The target is a PTS EIIB type-2 domain-containing protein from Paenibacillus.

Target sequence: MTLKINVVCTSGLGTSLMIRIHLEALLREQGLRADIEHMDVASLGLSPAADLIVGAHHIADSLPPRLLEQAEWIPLENMTDRNYLRTKLLESPRFLAWREREKGLRE

Starting minibinder sequence: GRRRLERRIREIYEEVKREELAGDPEVIEIAERTLDEQFRRYGGLEEMSDREALEKILSNYGELVEQDPKFKEFYKRLRKLLN

Folding the sequences together gives this model.
Amino acid sequence: MTLKINVVCTSGLGTSLMIRIHLEALLREQGLRADIEHMDVASLGLSPAADLIVGAHHIADSLPPRLLEQAEWIPLENMTDRNYLRTKLLESPRFLAWREREKGLRE
Amino acid sequence: GRRRLERRIREIYEEVKREELAGDPEVIEIAERTLDEQFRRYGGLEEMSDREALEKILSNYGELVEQDPKFKEFYKRLRKLLN
Repeated sequence: MTLKINVVCTSGLGTSLMIRIHLEALLREQGLRADIEHMDVASLGLSPAADLIVGAHHIADSLPPRLLEQAEWIPLENMTDRNYLRTKLLESPRFLAWREREKGLRE
Repeated sequence: GRRRLERRIREIYEEVKREELAGDPEVIEIAERTLDEQFRRYGGLEEMSDREALEKILSNYGELVEQDPKFKEFYKRLRKLLN
């Protein structure tokens, strides 16, 4: 039941790791934990399916179309602003649905 | 060899951290995790020369500088290792 997020950039290290660190902090604020991996575009095409793919908006044309059919793509125009990323995450239907499940309607 | 390059890069990073990055824990976390990941990724590639490894490290930090100029001083000092 773990949400899978693949964070992607051209190199697979600099920008994608920065985004991953912001995501980790945002999830920690809510007491949530997801499976987050950072990678380059080539590795994304070889990776298991994810629930969310996050990256800079300009790389969308480089993404394999089949991955966009299986995962929700979250394009970012700003990679350094954690509050912006929070907004984008809260607009994601898959993230919201997953978060509702994780809030534990266990009674 | 590779360990000597990594030690020199960390020395440069620690200088920049003390001089430029104090008070910026988010920048520090990003910089250190990026560096650790690169050492992990390139440290075991014996067929890759030290210059090739340095060039890849510089490329990754160049990407960060494009996003956030707070990484600029570390990048600049690393480039000097290319001679």

All structures and binding outcomes described here are computed predictions, not measurements.

## Variant 1: Q38S and Q67W

Binder Q38, on helix 2, rests against target L13, and Q67, on helix 3, against target M18. Per the model, Q38S with Q67W probably enhances recognition of the target, and this variant becomes the template for further changes.

S38 only grazes L13, but W67 spans target M18, A56 and M79, and binder E37 gains a hydrogen bond to target H38. The broad ring plausibly covers more nonpolar surface, though neither change is tested alone.

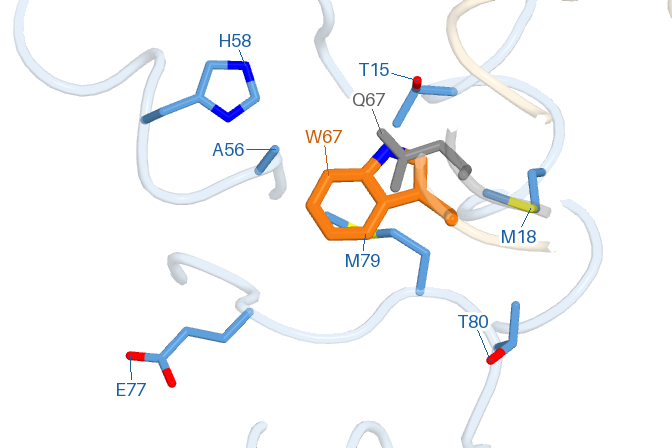
Q67W beside target M18, A56 and M79, with the old side chain gray, the new one orange and target residues blue. Only one of the repeated predictions is pictured each time, with dashes for its possible hydrogen bonds; the description keeps to bonds found in a majority of the models.

## Variant 2: W67F and D68S

Binder W67 covers target M18, A56 and M79, while D68, in the adjoining loop, touches target T80. Carrying W67F and D68S, the binder is predicted to be far weaker than the template, which stays.

The variant cannot be placed reliably on the target. Both side chains shrink, so either could be responsible.

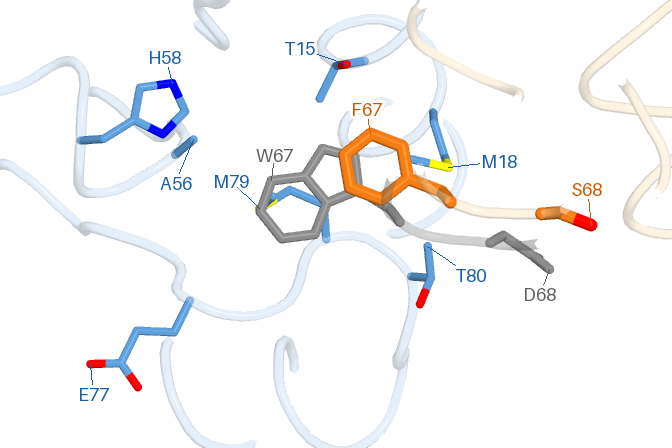
W67F and D68S near target M18, A56, M79 and T80.

## Variant 3: R33M and E37Q

On binder helix 2, R33 lies along target L17 and I21 and forms a salt bridge with target E24, despite the target's like-charged R20 nearby. Binder E37 touches target L13 and hydrogen-bonds to H38. The R33M and E37Q variant is expected to be far less able to bind, and is dropped.

No dependable bound structure emerges. Removing the charges may cost useful polar pairings.

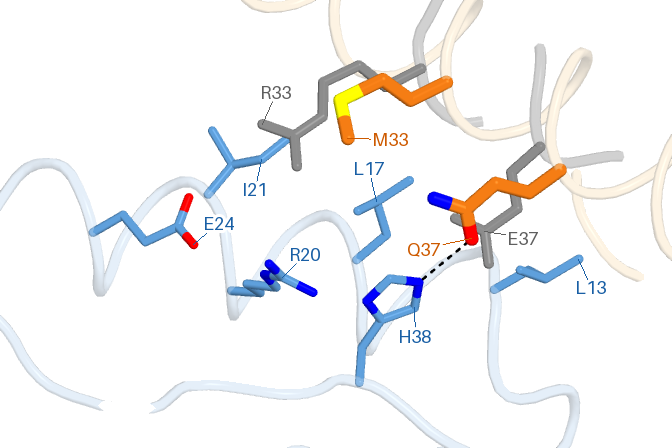
R33M and E37Q near target L17, R20, I21, E24 and H38.

## Variant 4: T34V

The binder is changed by T34V, at a helix 2 position that skims target L13, G14 and L17. What follows for predicted binding is enhancement, and V34 enters the template.

Valine settles against L17. Exchanging a hydroxyl for a methyl probably suits this nonpolar neighbor.

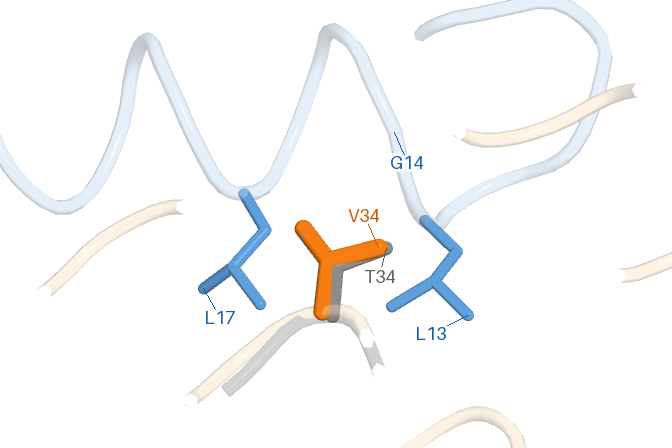
T34V beside target L13, G14 and L17.

## Variant 5: E37K and E63G

Binder E37 meets target L13 and H38, while E63, on helix 3, hydrogen-bonds to target S11 and T15. Per the model, E37K with E63G probably impairs recognition severely, so the template stands.

The bound arrangement is too uncertain to read. The charge reversal, the loss of the E63 side chain, or both could be the cause.

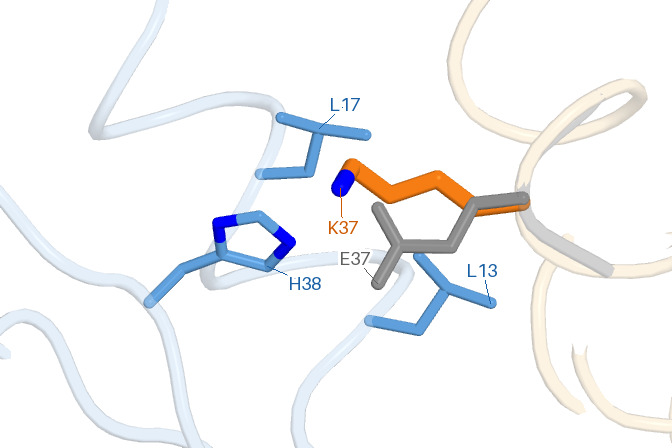
E37K near target L13, L17 and H38, with the variant laid onto the template's pose.

## Variant 6: N60Y

Binder N60, on helix 3, sits against target L13. Carrying N60Y, the binder is predicted to be little different from the template, which keeps N60.

Tyrosine touches target S11 as well as L13, but the added contact brings no evident benefit here.

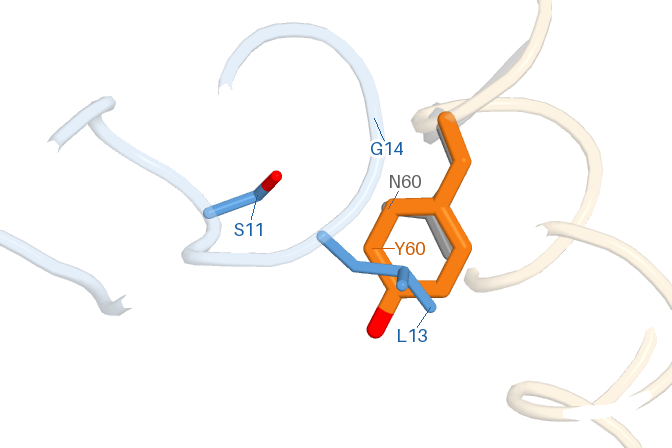
N60Y beside target S11, L13 and G14.

## Variant 7: D68Y

Binder loop residue D68 leans on target T80. The D68Y variant is expected to be less able to bind, and is set aside.

Tyrosine keeps T80, reaches target M18 and hydrogen-bonds to target H22. These gains do not explain the decline; perhaps the loop prefers aspartate's size or charge.

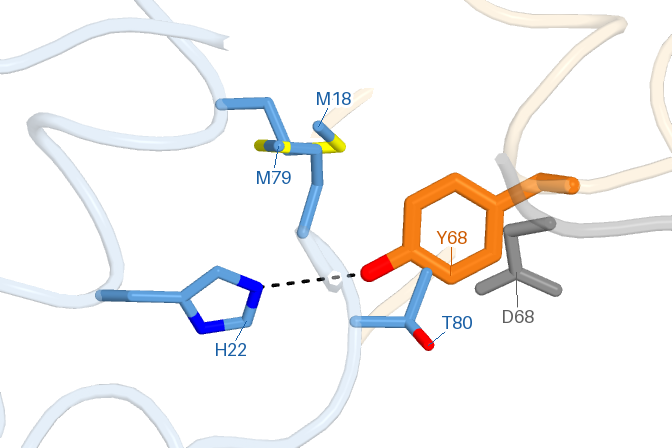
D68Y among target M18, H22, M79 and T80.

## Variant 8: E26I

The change E26I removes a helix 2 glutamate that rests on and hydrogen-bonds to target H22 and forms a salt bridge with target R82. The predicted result is enhanced binding, and I26 joins the template.

Isoleucine merely brushes target I21, H22, A25 and R82, and binder W67 loses a hydrogen bond to target T15. The contacts offer no clear explanation, although exposed polar pairs often contribute little because water competes for them.

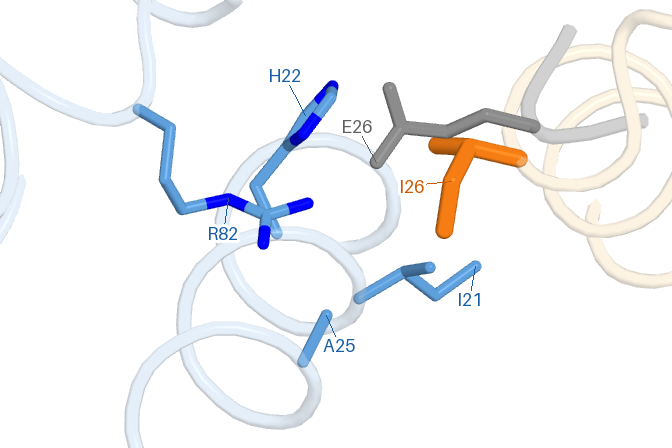
E26I near target I21, H22, A25 and R82.

## Variant 9: V34T and N60Y

Binder V34 contacts target L17, while N60 touches target L13 and, in this template, hydrogen-bonds to S11. Per the model, V34T with N60Y probably enhances recognition, and both are carried forward.

The restored T34 only skims L13 and L17, Y60 lies against S11 and L13, and binder I26 settles onto target H22. Earlier, valine was favored and N60Y was neutral, so these effects seem to depend on each other or on I26.

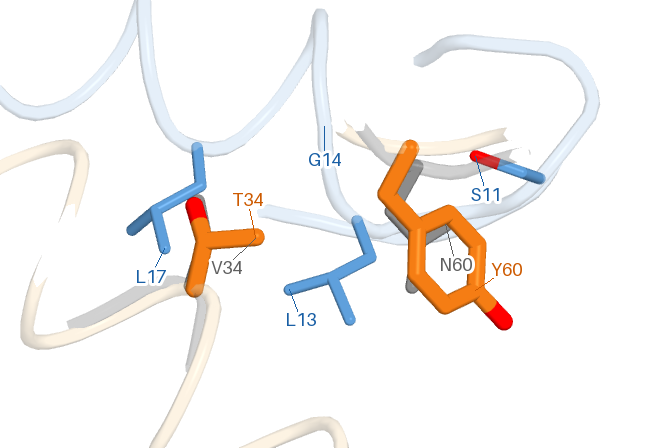
V34T and N60Y near target S11, L13, G14 and L17.

## Variant 10: E63G

Binder E63 hydrogen-bonds to target S11 and to both the side chain and backbone of target T15. Carrying E63G, the binder is predicted to be much weaker than the template, which keeps E63.

Glycine makes no lasting contact. The lost hydrogen bonds are the likely cause, and glycine may also loosen the helix.

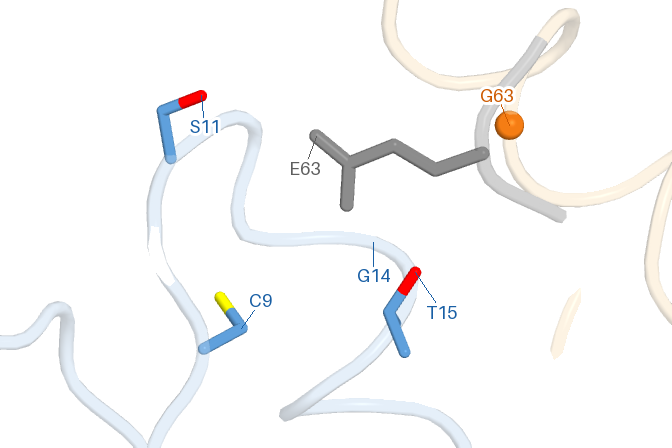
E63G beside target C9, S11, G14 and T15.

## Variant 11: Y60A and W67E

Binder Y60 covers target S11 and L13, and W67 covers target M18, A56, H58 and M79. The Y60A and W67E variant is expected to be far less able to bind, and is discarded.

A60 retains only L13, E67 retains M18 and M79, and binder D68 loses target T80. Removing both rings probably sacrifices buried surface, and glutamate puts a charge beside nonpolar methionines.

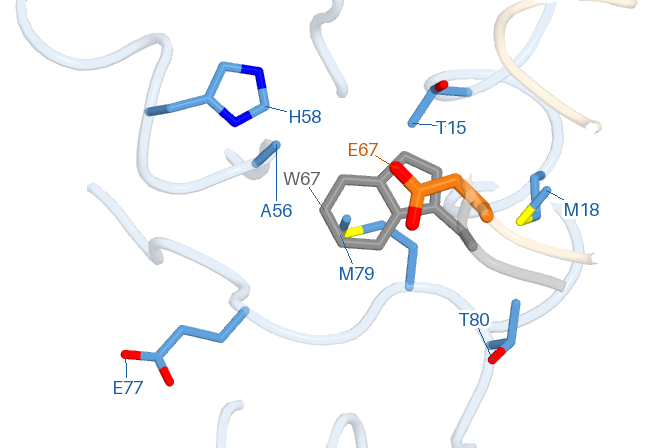
W67E near target M18, A56, H58 and M79.

## Variant 12: I30H

The binder is changed by I30H, where helix 2 presses against target M18 and I21. What follows for predicted binding is severe impairment, so I30 stays.

The model finds no convincing complex. A polar imidazole presumably fits this hydrophobic patch poorly.

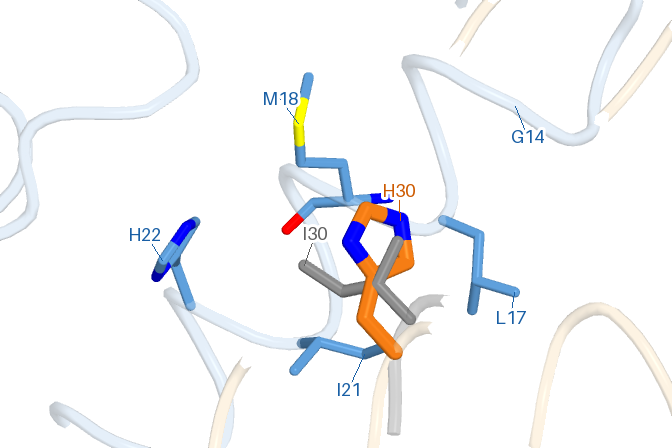
I30H near target L17, M18, I21 and H22.

## Variant 13: E37D and W67Y

Binder E37 engages target L13 and H38, while W67 spans target M18, A56, H58 and M79. Per the model, E37D with W67Y probably impairs recognition greatly, and neither is kept.

D37 preserves the glutamate's contacts, while Y67 trades A56 and H58 for target T15 and T80. Binder R41 loses a hydrogen bond to the target's S11 backbone, and binder D68 loses T80. Even conservative changes can apparently unsettle their neighbors.

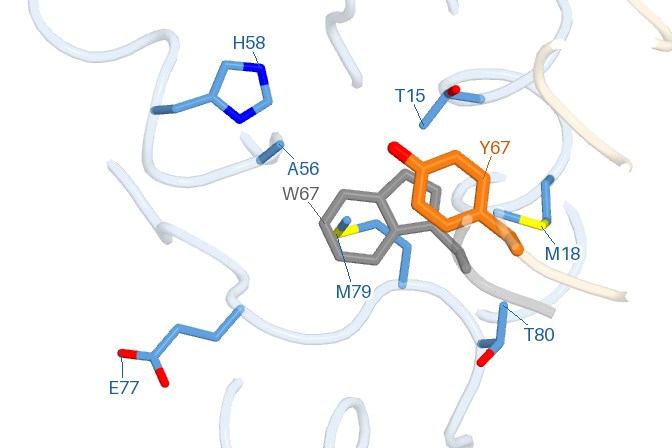
W67Y among target T15, M18, A56, H58, M79 and T80.

## Variant 14: D68L

Binder D68 still rests against target T80. Carrying D68L, the binder is predicted to be far weaker, and the template is retained.

Leucine touches target M18 and T80, but binder W67 loses target A56. As with tyrosine, reaching M18 does not help, again suggesting that this loop prefers a small or charged residue.

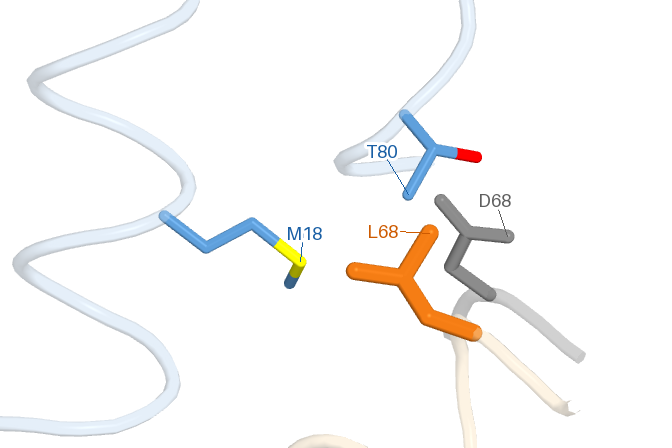
D68L beside target M18 and T80.

## Variant 15: E63N

Binder E63 links target S11 and T15 through hydrogen bonds. The E63N variant is expected to be less able to bind, and is not adopted.

Asparagine scarcely reaches T15, and binder R33 loses its salt bridge to target E24. Polarity alone seems insufficient without glutamate's length or charge.

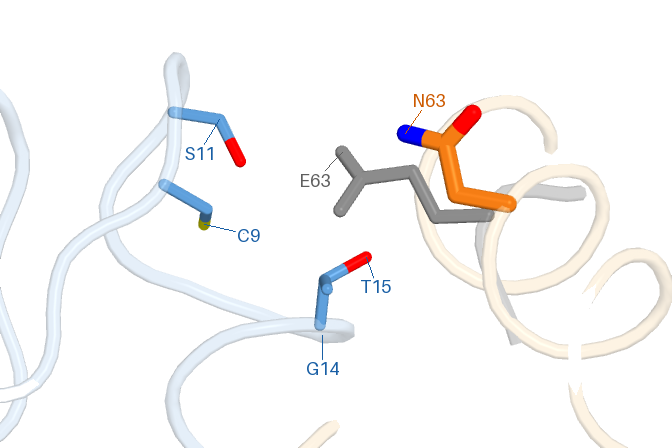
E63N beside target C9, S11, G14 and T15.

## Variant 16: Y60L and E63T

The changes Y60L and E63T replace the ring lying on target S11 and L13 and the carboxylate bonded to target S11 and T15. The predicted result is a large impairment of binding, leaving the template unchanged.

L60 keeps only L13, T63 hardly meets T15, and binder R41 loses a hydrogen bond to the target's G12 backbone. Losing E63 is a plausible cause, though Y60L may contribute.

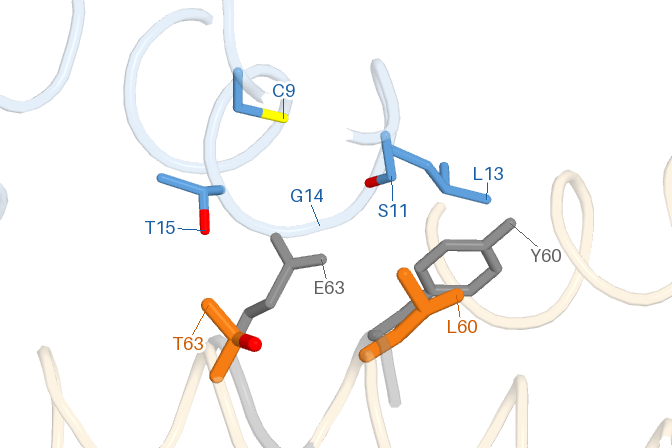
Y60L and E63T near target S11, L13, G14 and T15.

## The final design

Variant 9 is the best overall and is predicted to bind far better than the starting design. It carries E26I, Q38S, N60Y and Q67W.

Final sequence: GRRRLERRIREIYEEVKREELAGDPIVIEIAERTLDESFRRYGGLEEMSDREALEKILSYYGELVEWDPKFKEFYKRLRKLLN

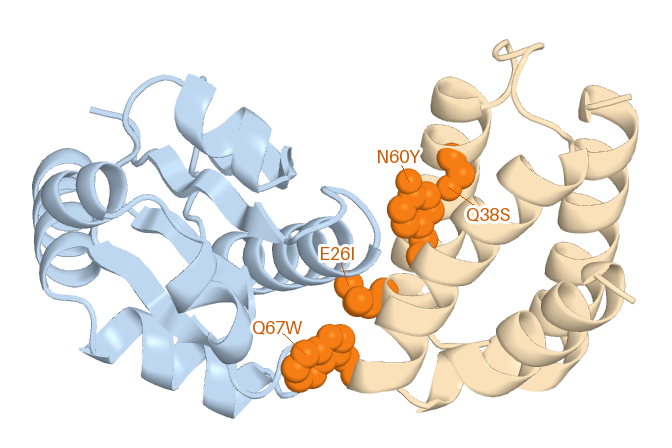
The final complex, with the target pale blue, the binder pale orange and side chains that differ from the start as orange spheres.

## What this target wants

The predictions favor nonpolar cover for the target's hydrophobic surface. Binder I30 meets target M18 and I21, and a broad tryptophan at 67 spans target M18, A56, H58 and M79. Binder L64 and F71 also touch M18 but are untested.

Among polar contacts, the best supported is glutamate at binder position 63, long enough to hydrogen-bond to target S11 and T15. The predictions also favor keeping binder D68 against target T80. Binder R33 and E37, paired with target E24 and H38 respectively, look worth retaining, though they are changed only in combinations. Isoleucine is preferred to glutamate at binder position 26, while the preferences at 34 and 60 appear to depend on context.

In the binder, the predictions argue against shortening E63, putting histidine at 30 or placing a bulky hydrophobic residue at 68. Every replacement of W67 also fares much worse, even with another aromatic ring, although each comes with a second change.